Biochemist: What surface does this nanobody cover on its target, chorismate mutase from an Actinomycetota bacterium?

The target sequence: MRAIRGAITVTEDTPDEVVSATRLMLEDIIARNDLLPDDMVSLIFTATGDVTSQFPAVAAREMGLLGVPLLCATEIPVPGSLPMCVRVMLHAYMPVDAEVSHSYLREAVRLRDDLVDGGDAGGSANL

The starting nanobody: QVQLVESGGGLVQPGRSLRLSCAASGYSISTLYAAWYRQAPGKQRELVASISGDGDTDYADSVKGRFTISRDNGKNTVYLQMNSLKPEDTAVYYCNVFGGLYWGQGTQVTVSS

Structural biologist: A patch of helices and loops. Numbering sequentially along each chain, without an antibody scheme, the binder's CDR1 meets target L36 to D38, M63, G64 and L66, while CDR3 lies against target E27, I30, P37, M63 and L65. All structures and outcomes here are computed from predictions of the interface, not measured.

Biochemist: The first round mutates the binder's CDR1 with Y33K. What happens?

Structural biologist: It ranks lower than the start. Binder Y33 rests against target M63, and their backbones share a hydrogen bond. The lysine variant cannot be placed reliably, so the structural cause is uncertain.

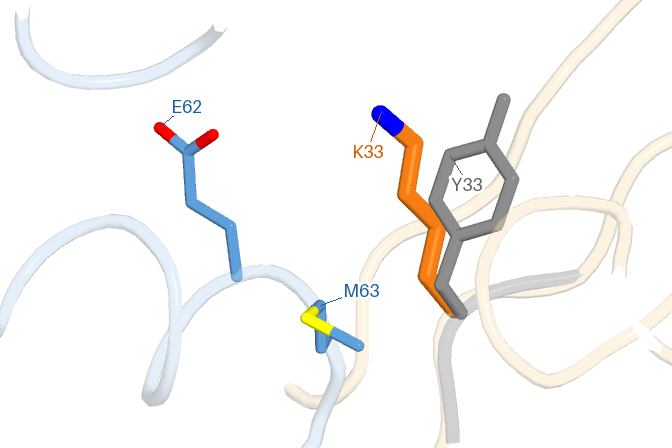
Y33K laid onto the earlier pose near target E62 and M63, with the old side chain gray, the new one orange and target residues blue. In every panel, a dashed line is a polar contact in that particular model; the text goes by what most predictions agree on, which may be fewer bonds.

Biochemist: And L32I, next door?

Structural biologist: That also scores below the start. Binder L32 contacts target G64. Isoleucine branches closer to the backbone and may fit less well, but its predicted pose is too uncertain to tell.

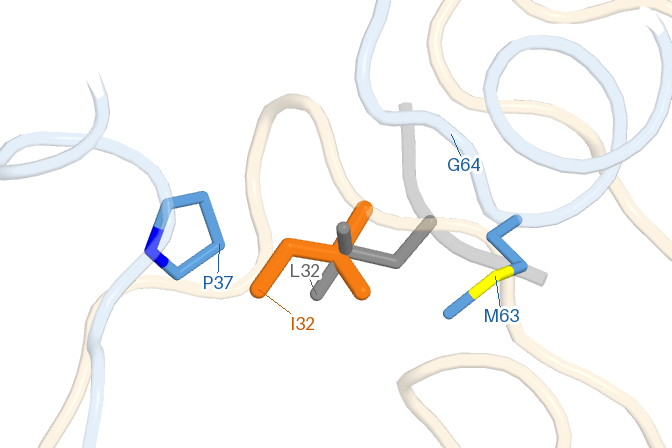
L32I beside target P37, M63 and G64.

Biochemist: What about Y102W in CDR3?

Structural biologist: Predicted binding is greatly improved, making this the best design so far. Tyrosine only grazes target L35 and L36, whereas tryptophan settles against L36, probably because its larger ring system reaches the hydrophobic side chain. Binder L32, Y33 and L101 gain contacts with target P37, R23 and A31, respectively, though binder Y27 loses some contact with target D38.

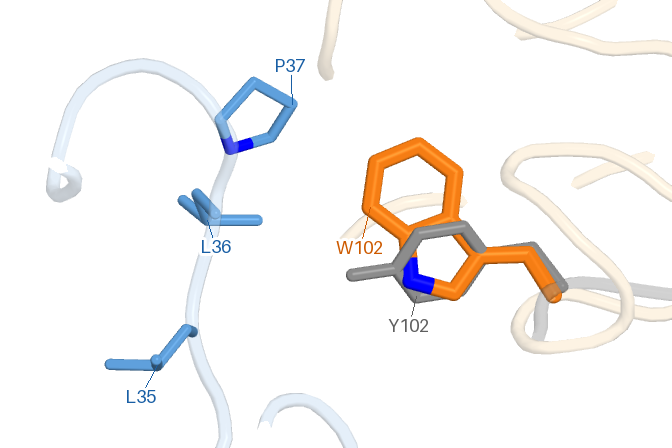
Y102W beside target L35, L36 and P37.

Biochemist: With W102 carried forward, how does G53P in CDR2 fare?

Structural biologist: It ranks far lower. Glycine only brushes the target, while proline leans on target L66. Binder Y33 gains target E62 but loses R23 and M63, including the backbone hydrogen bond. Proline's bulk or rigidity may disturb how the neighboring loop sits.

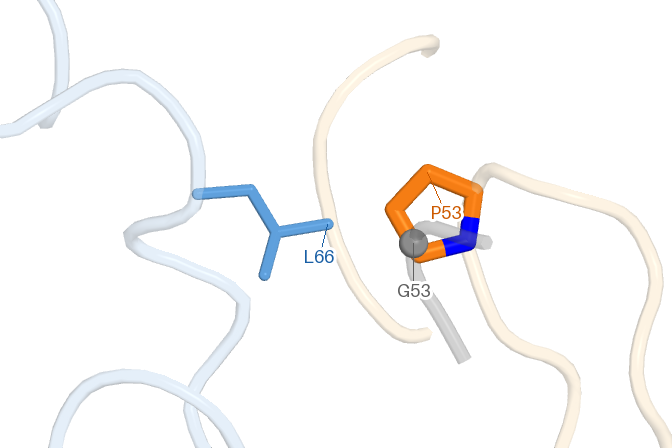
G53P near target L66, with the old binder laid onto the new pose.

Biochemist: What do G100K and W102G do together?

Structural biologist: They are expected to reduce affinity sharply. Binder G100 skims target R23 and E27, and W102 covers target L36, but neither replacement holds a steady contact. The pose shifts, separating binder Y27 from target L36 and binder L101 from target E27 and I30. Losing tryptophan plausibly matters, though neither mutation is isolated.

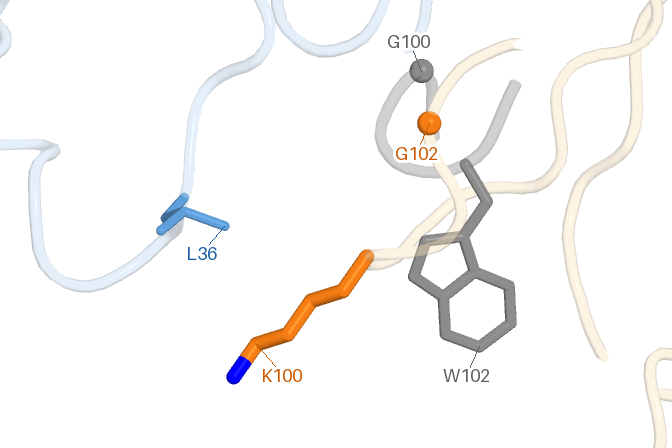
G100K and W102G with target L36, the old binder laid onto the new pose.

Biochemist: How about T31N with G100N?

Structural biologist: The pair scores above the best design so far, and both are kept. Binder N31 touches target L66, as threonine does. Binder N100 turns a glancing contact into a backbone hydrogen bond to target E27. That bond may help, but the credit belongs to the pair.

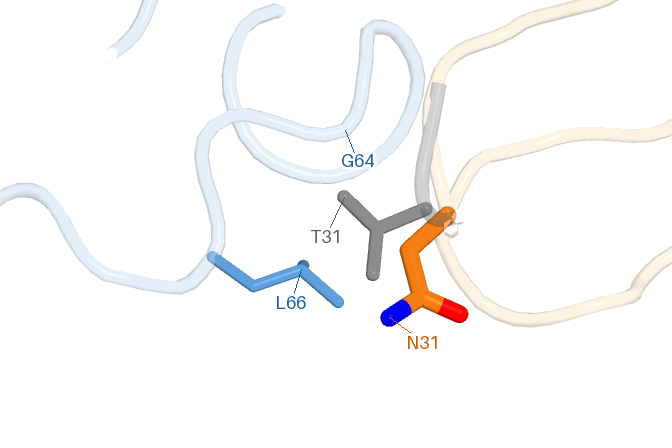
T31N beside target G64 and L66.

Biochemist: Next, S52Y with G53L?

Structural biologist: Predicted binding is greatly reduced. Binder position 52 contacts target E62 either way. Leucine reaches target E62, G64 and L66, but gives up the backbone hydrogen bond that G53 now makes with E62. Binder N100 gains packing against target E27, while binder Y33 loses target R23. Close backbone approach may matter more here than added bulk.

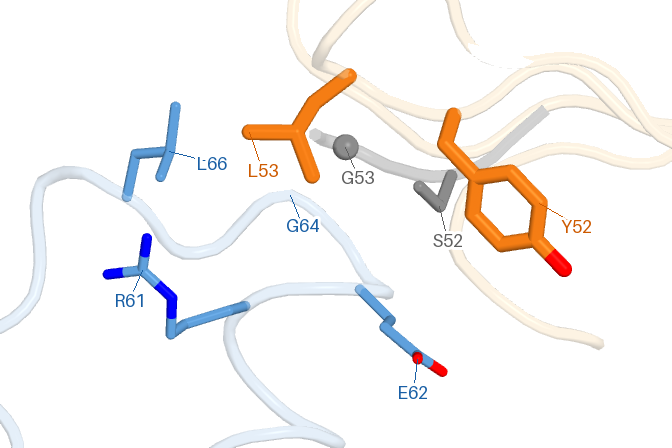
S52Y and G53L near target R61, E62, G64 and L66.

Biochemist: What does L101T do?

Structural biologist: It ranks lower. Leucine spans target E27, I30 and A31, while threonine reaches only I30. The shorter side chain probably covers too little of the helix, even though binder F98 and N100 add packing against target M40 and E27, respectively.

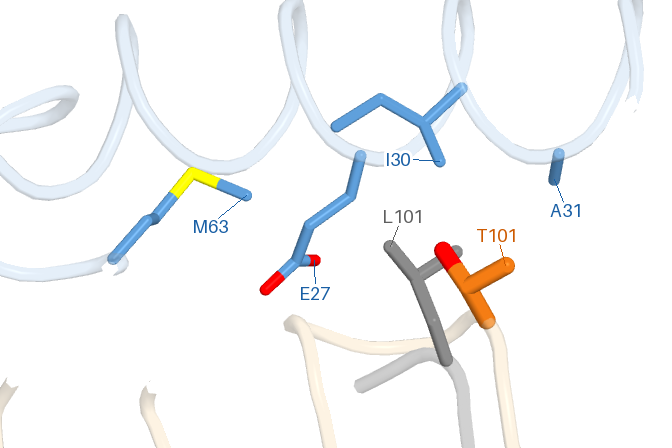
L101T near target E27, I30, A31 and M63.

Biochemist: And Y33T?

Structural biologist: This mutation is expected to reduce affinity. Threonine keeps the packing and backbone bond with target M63, and adds a hydrogen bond to the backbone of target E62. It loses tyrosine's contact with target R23, however, suggesting that the ring's reach and surface outweigh an extra polar bond.

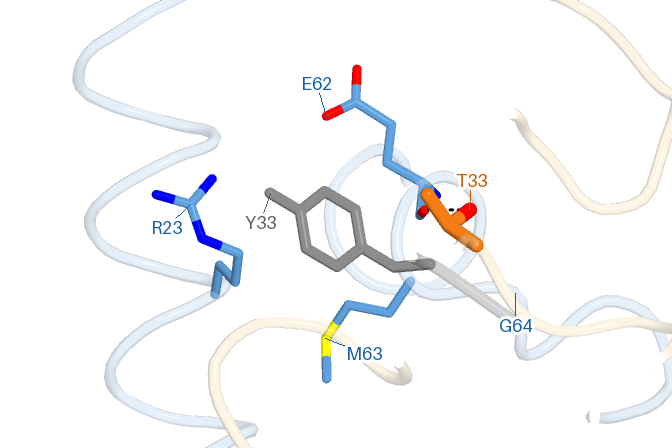
Y33T near target R23, E62, M63 and G64.

Biochemist: What comes of pairing Y33R with F98L?

Structural biologist: It scores below the best design so far. Arginine retains both interactions with target M63 but loses R23. Binder F98 lies among target I30, P37, M63 and L65, and leucine keeps only P37 and M63. An underfilled hydrophobic patch could explain this, although either mutation may contribute.

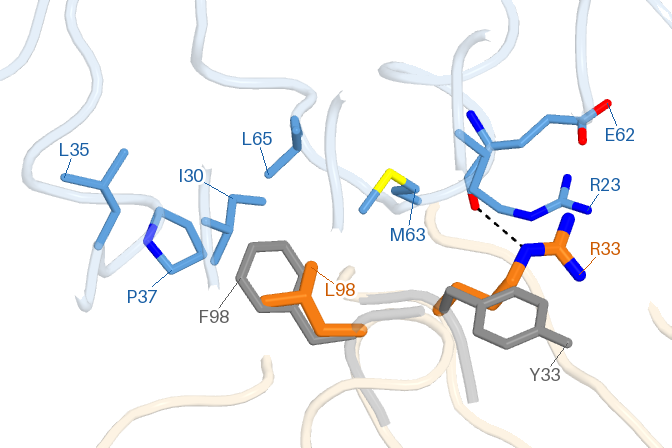
Y33R and F98L among target R23, I30, L35, P37, E62, M63 and L65.

Biochemist: And Y27I with F98L?

Structural biologist: That pair ranks far lower. Binder Y27 lies against target L36 and P37 and hydrogen-bonds to D38, including its backbone. Isoleucine, with no hydroxyl, keeps only P37. Binder L98 holds only target M63, and binder Y33 and W102 lose target R23 and L36, respectively. The two smaller side chains together seem to loosen much of the interface.

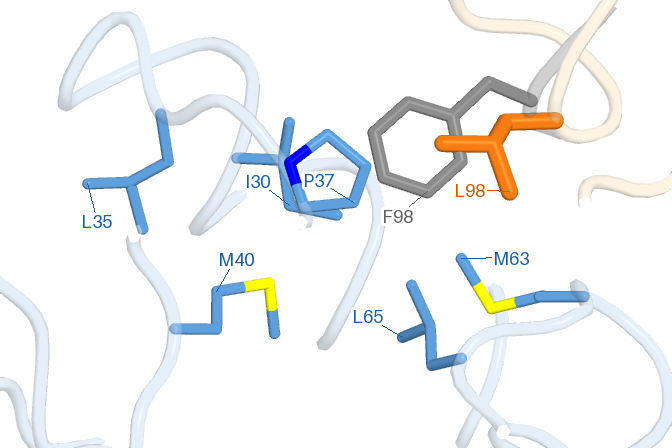
F98L among target I30, L35, P37, M40, M63 and L65.

Biochemist: How does L32I fare in the current background?

Structural biologist: Predicted binding is reduced, this time by a lot. Leucine now nestles against target P37 and G64, while isoleucine scarcely reaches them or M63. Since the two are isomers, shape is the likely reason.

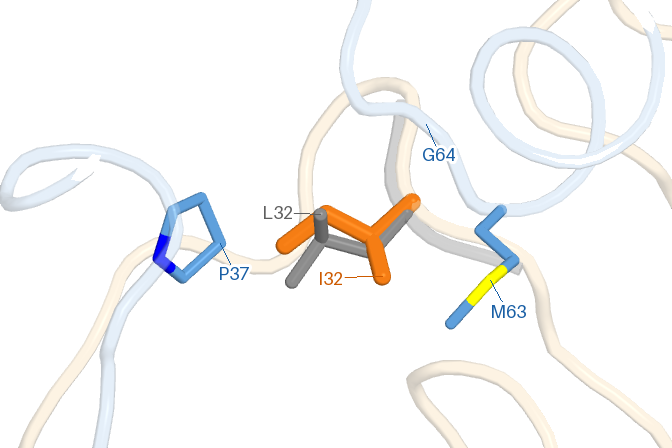
L32I with target P37, M63 and G64.

Biochemist: What about S52P?

Structural biologist: It is expected to enhance affinity and is carried forward. Proline contacts target E62 just as serine does, but nearby binder D54 gains packing and a backbone hydrogen bond with target R61. Proline may hold CDR2 in a shape suited to that pairing.

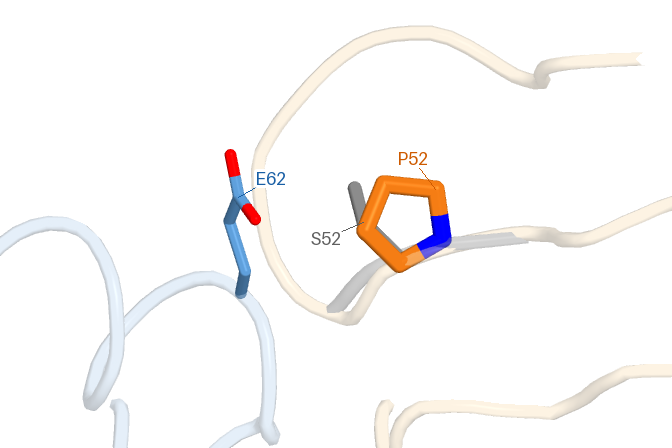
S52P beside target E62.

Biochemist: Then D54Y?

Structural biologist: Predicted binding is essentially unchanged, so D54 stays. Tyrosine preserves the backbone bond and packing with target R61 but loses the salt bridge. Either the charge pair adds little, or the ring compensates for it.

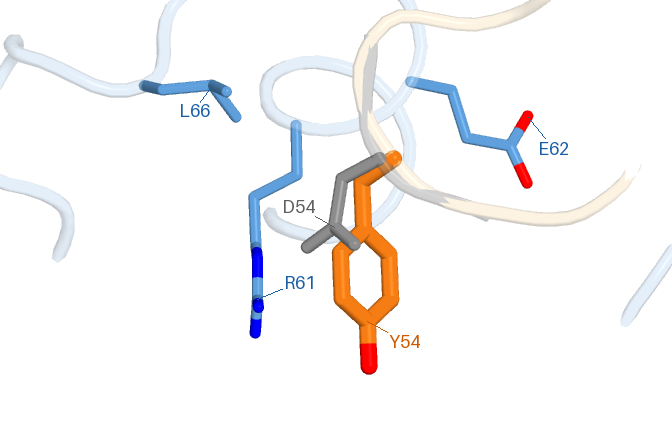
D54Y near target R61, E62 and L66.

Biochemist: What happens with L101K?

Structural biologist: It scores about level with the best design so far, and leucine remains. Lysine trades packing against target E27, I30 and A31 for a salt bridge with target D34, while binder N100 loses its bond to target E27. The gain and losses appear to cancel.

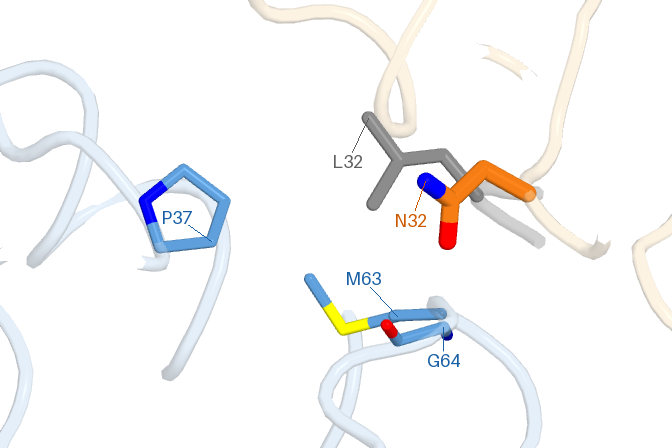
L101K near target E27, I30, A31 and D34.

Biochemist: And G53M?

Structural biologist: It scores far below the best design so far. Methionine touches target L66, but glycine's backbone bond to target E62 disappears, as do binder D54's backbone bond and packing with target R61. A side chain here probably keeps the two backbones apart.

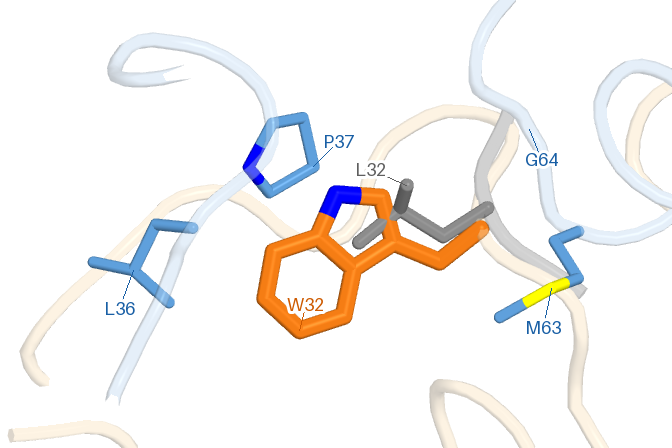
L32W near target L36, P37, M63 and G64.

Biochemist: Two CDR1 rounds fall between D54Y and L101K. How does L32N fare?

Structural biologist: It ranks far lower. Leucine's contacts with target P37 and G64 give way to a pose too uncertain to interpret. A polar amide may suit that nonpolar spot poorly.

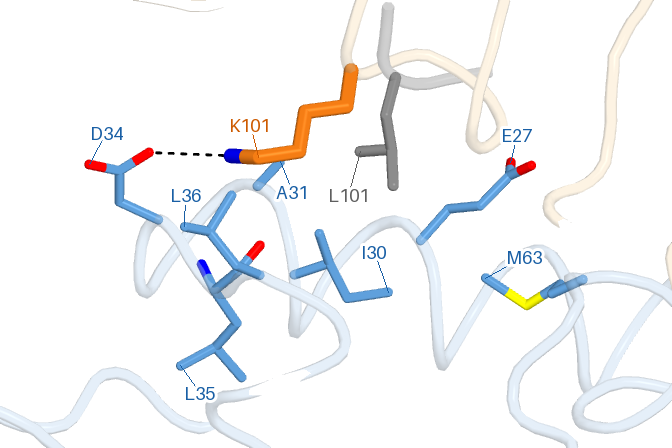
L101K near target E27, I30, A31 and D34.

Biochemist: And L32W with W102M?

Structural biologist: Predicted binding is greatly reduced. Binder W32 keeps target P37 but exchanges G64 for L36, which binder M102 now hardly reaches. Binder Y27 also loses target P37. Crowding at one position and lost coverage at the other could both contribute.

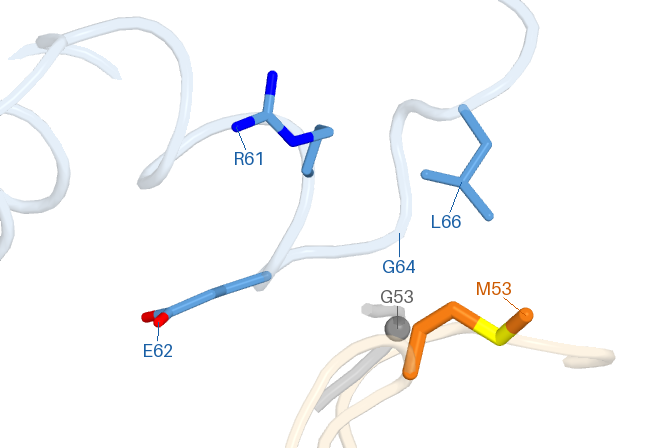
G53M near target R61, E62, G64 and L66.

Biochemist: Which design is best overall?

Structural biologist: The one carrying T31N, S52P, G100N and Y102W. It ranks far higher than the start, and its interface is predicted with confidence.

Its sequence: QVQLVESGGGLVQPGRSLRLSCAASGYSISNLYAAWYRQAPGKQRELVASIPGDGDTDYADSVKGRFTISRDNGKNTVYLQMNSLKPEDTAVYYCNVFGNLWWGQGTQVTVSS

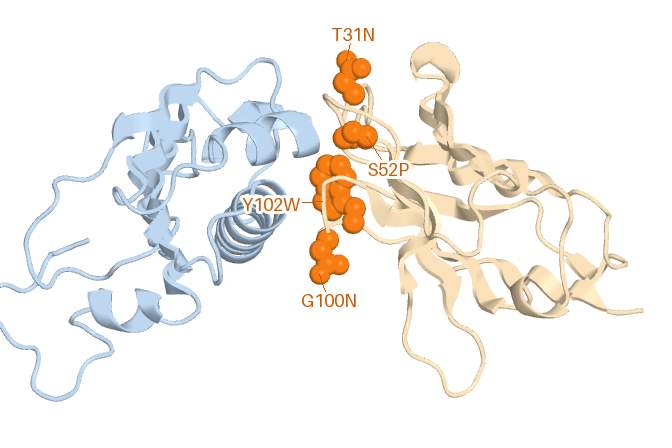
The final complex, with the target pale blue, the binder pale orange and side chains that differ from the start as orange spheres.

Biochemist: So what does this target want from a binder?

Structural biologist: The predictions favor well-fitted hydrophobic side chains: binder W102 against target L36, and binder L32 against target P37 and G64. They prefer tyrosine at binder 33, over target M63. Binder Y27 and F98 also look valuable, though that evidence comes from paired mutations, as does the support for N31 and N100.

They also favor backbone pairing between CDR2 and target R61 and E62, with proline at binder 52 and glycine at 53. Binder 54 accepts aspartate or tyrosine, and 101 accepts leucine or a salt-bridging lysine. What they disfavor in the binder is adding a side chain at 53, reshaping L32, shortening 101 to threonine, or stripping away the aromatic rings that carry the interface.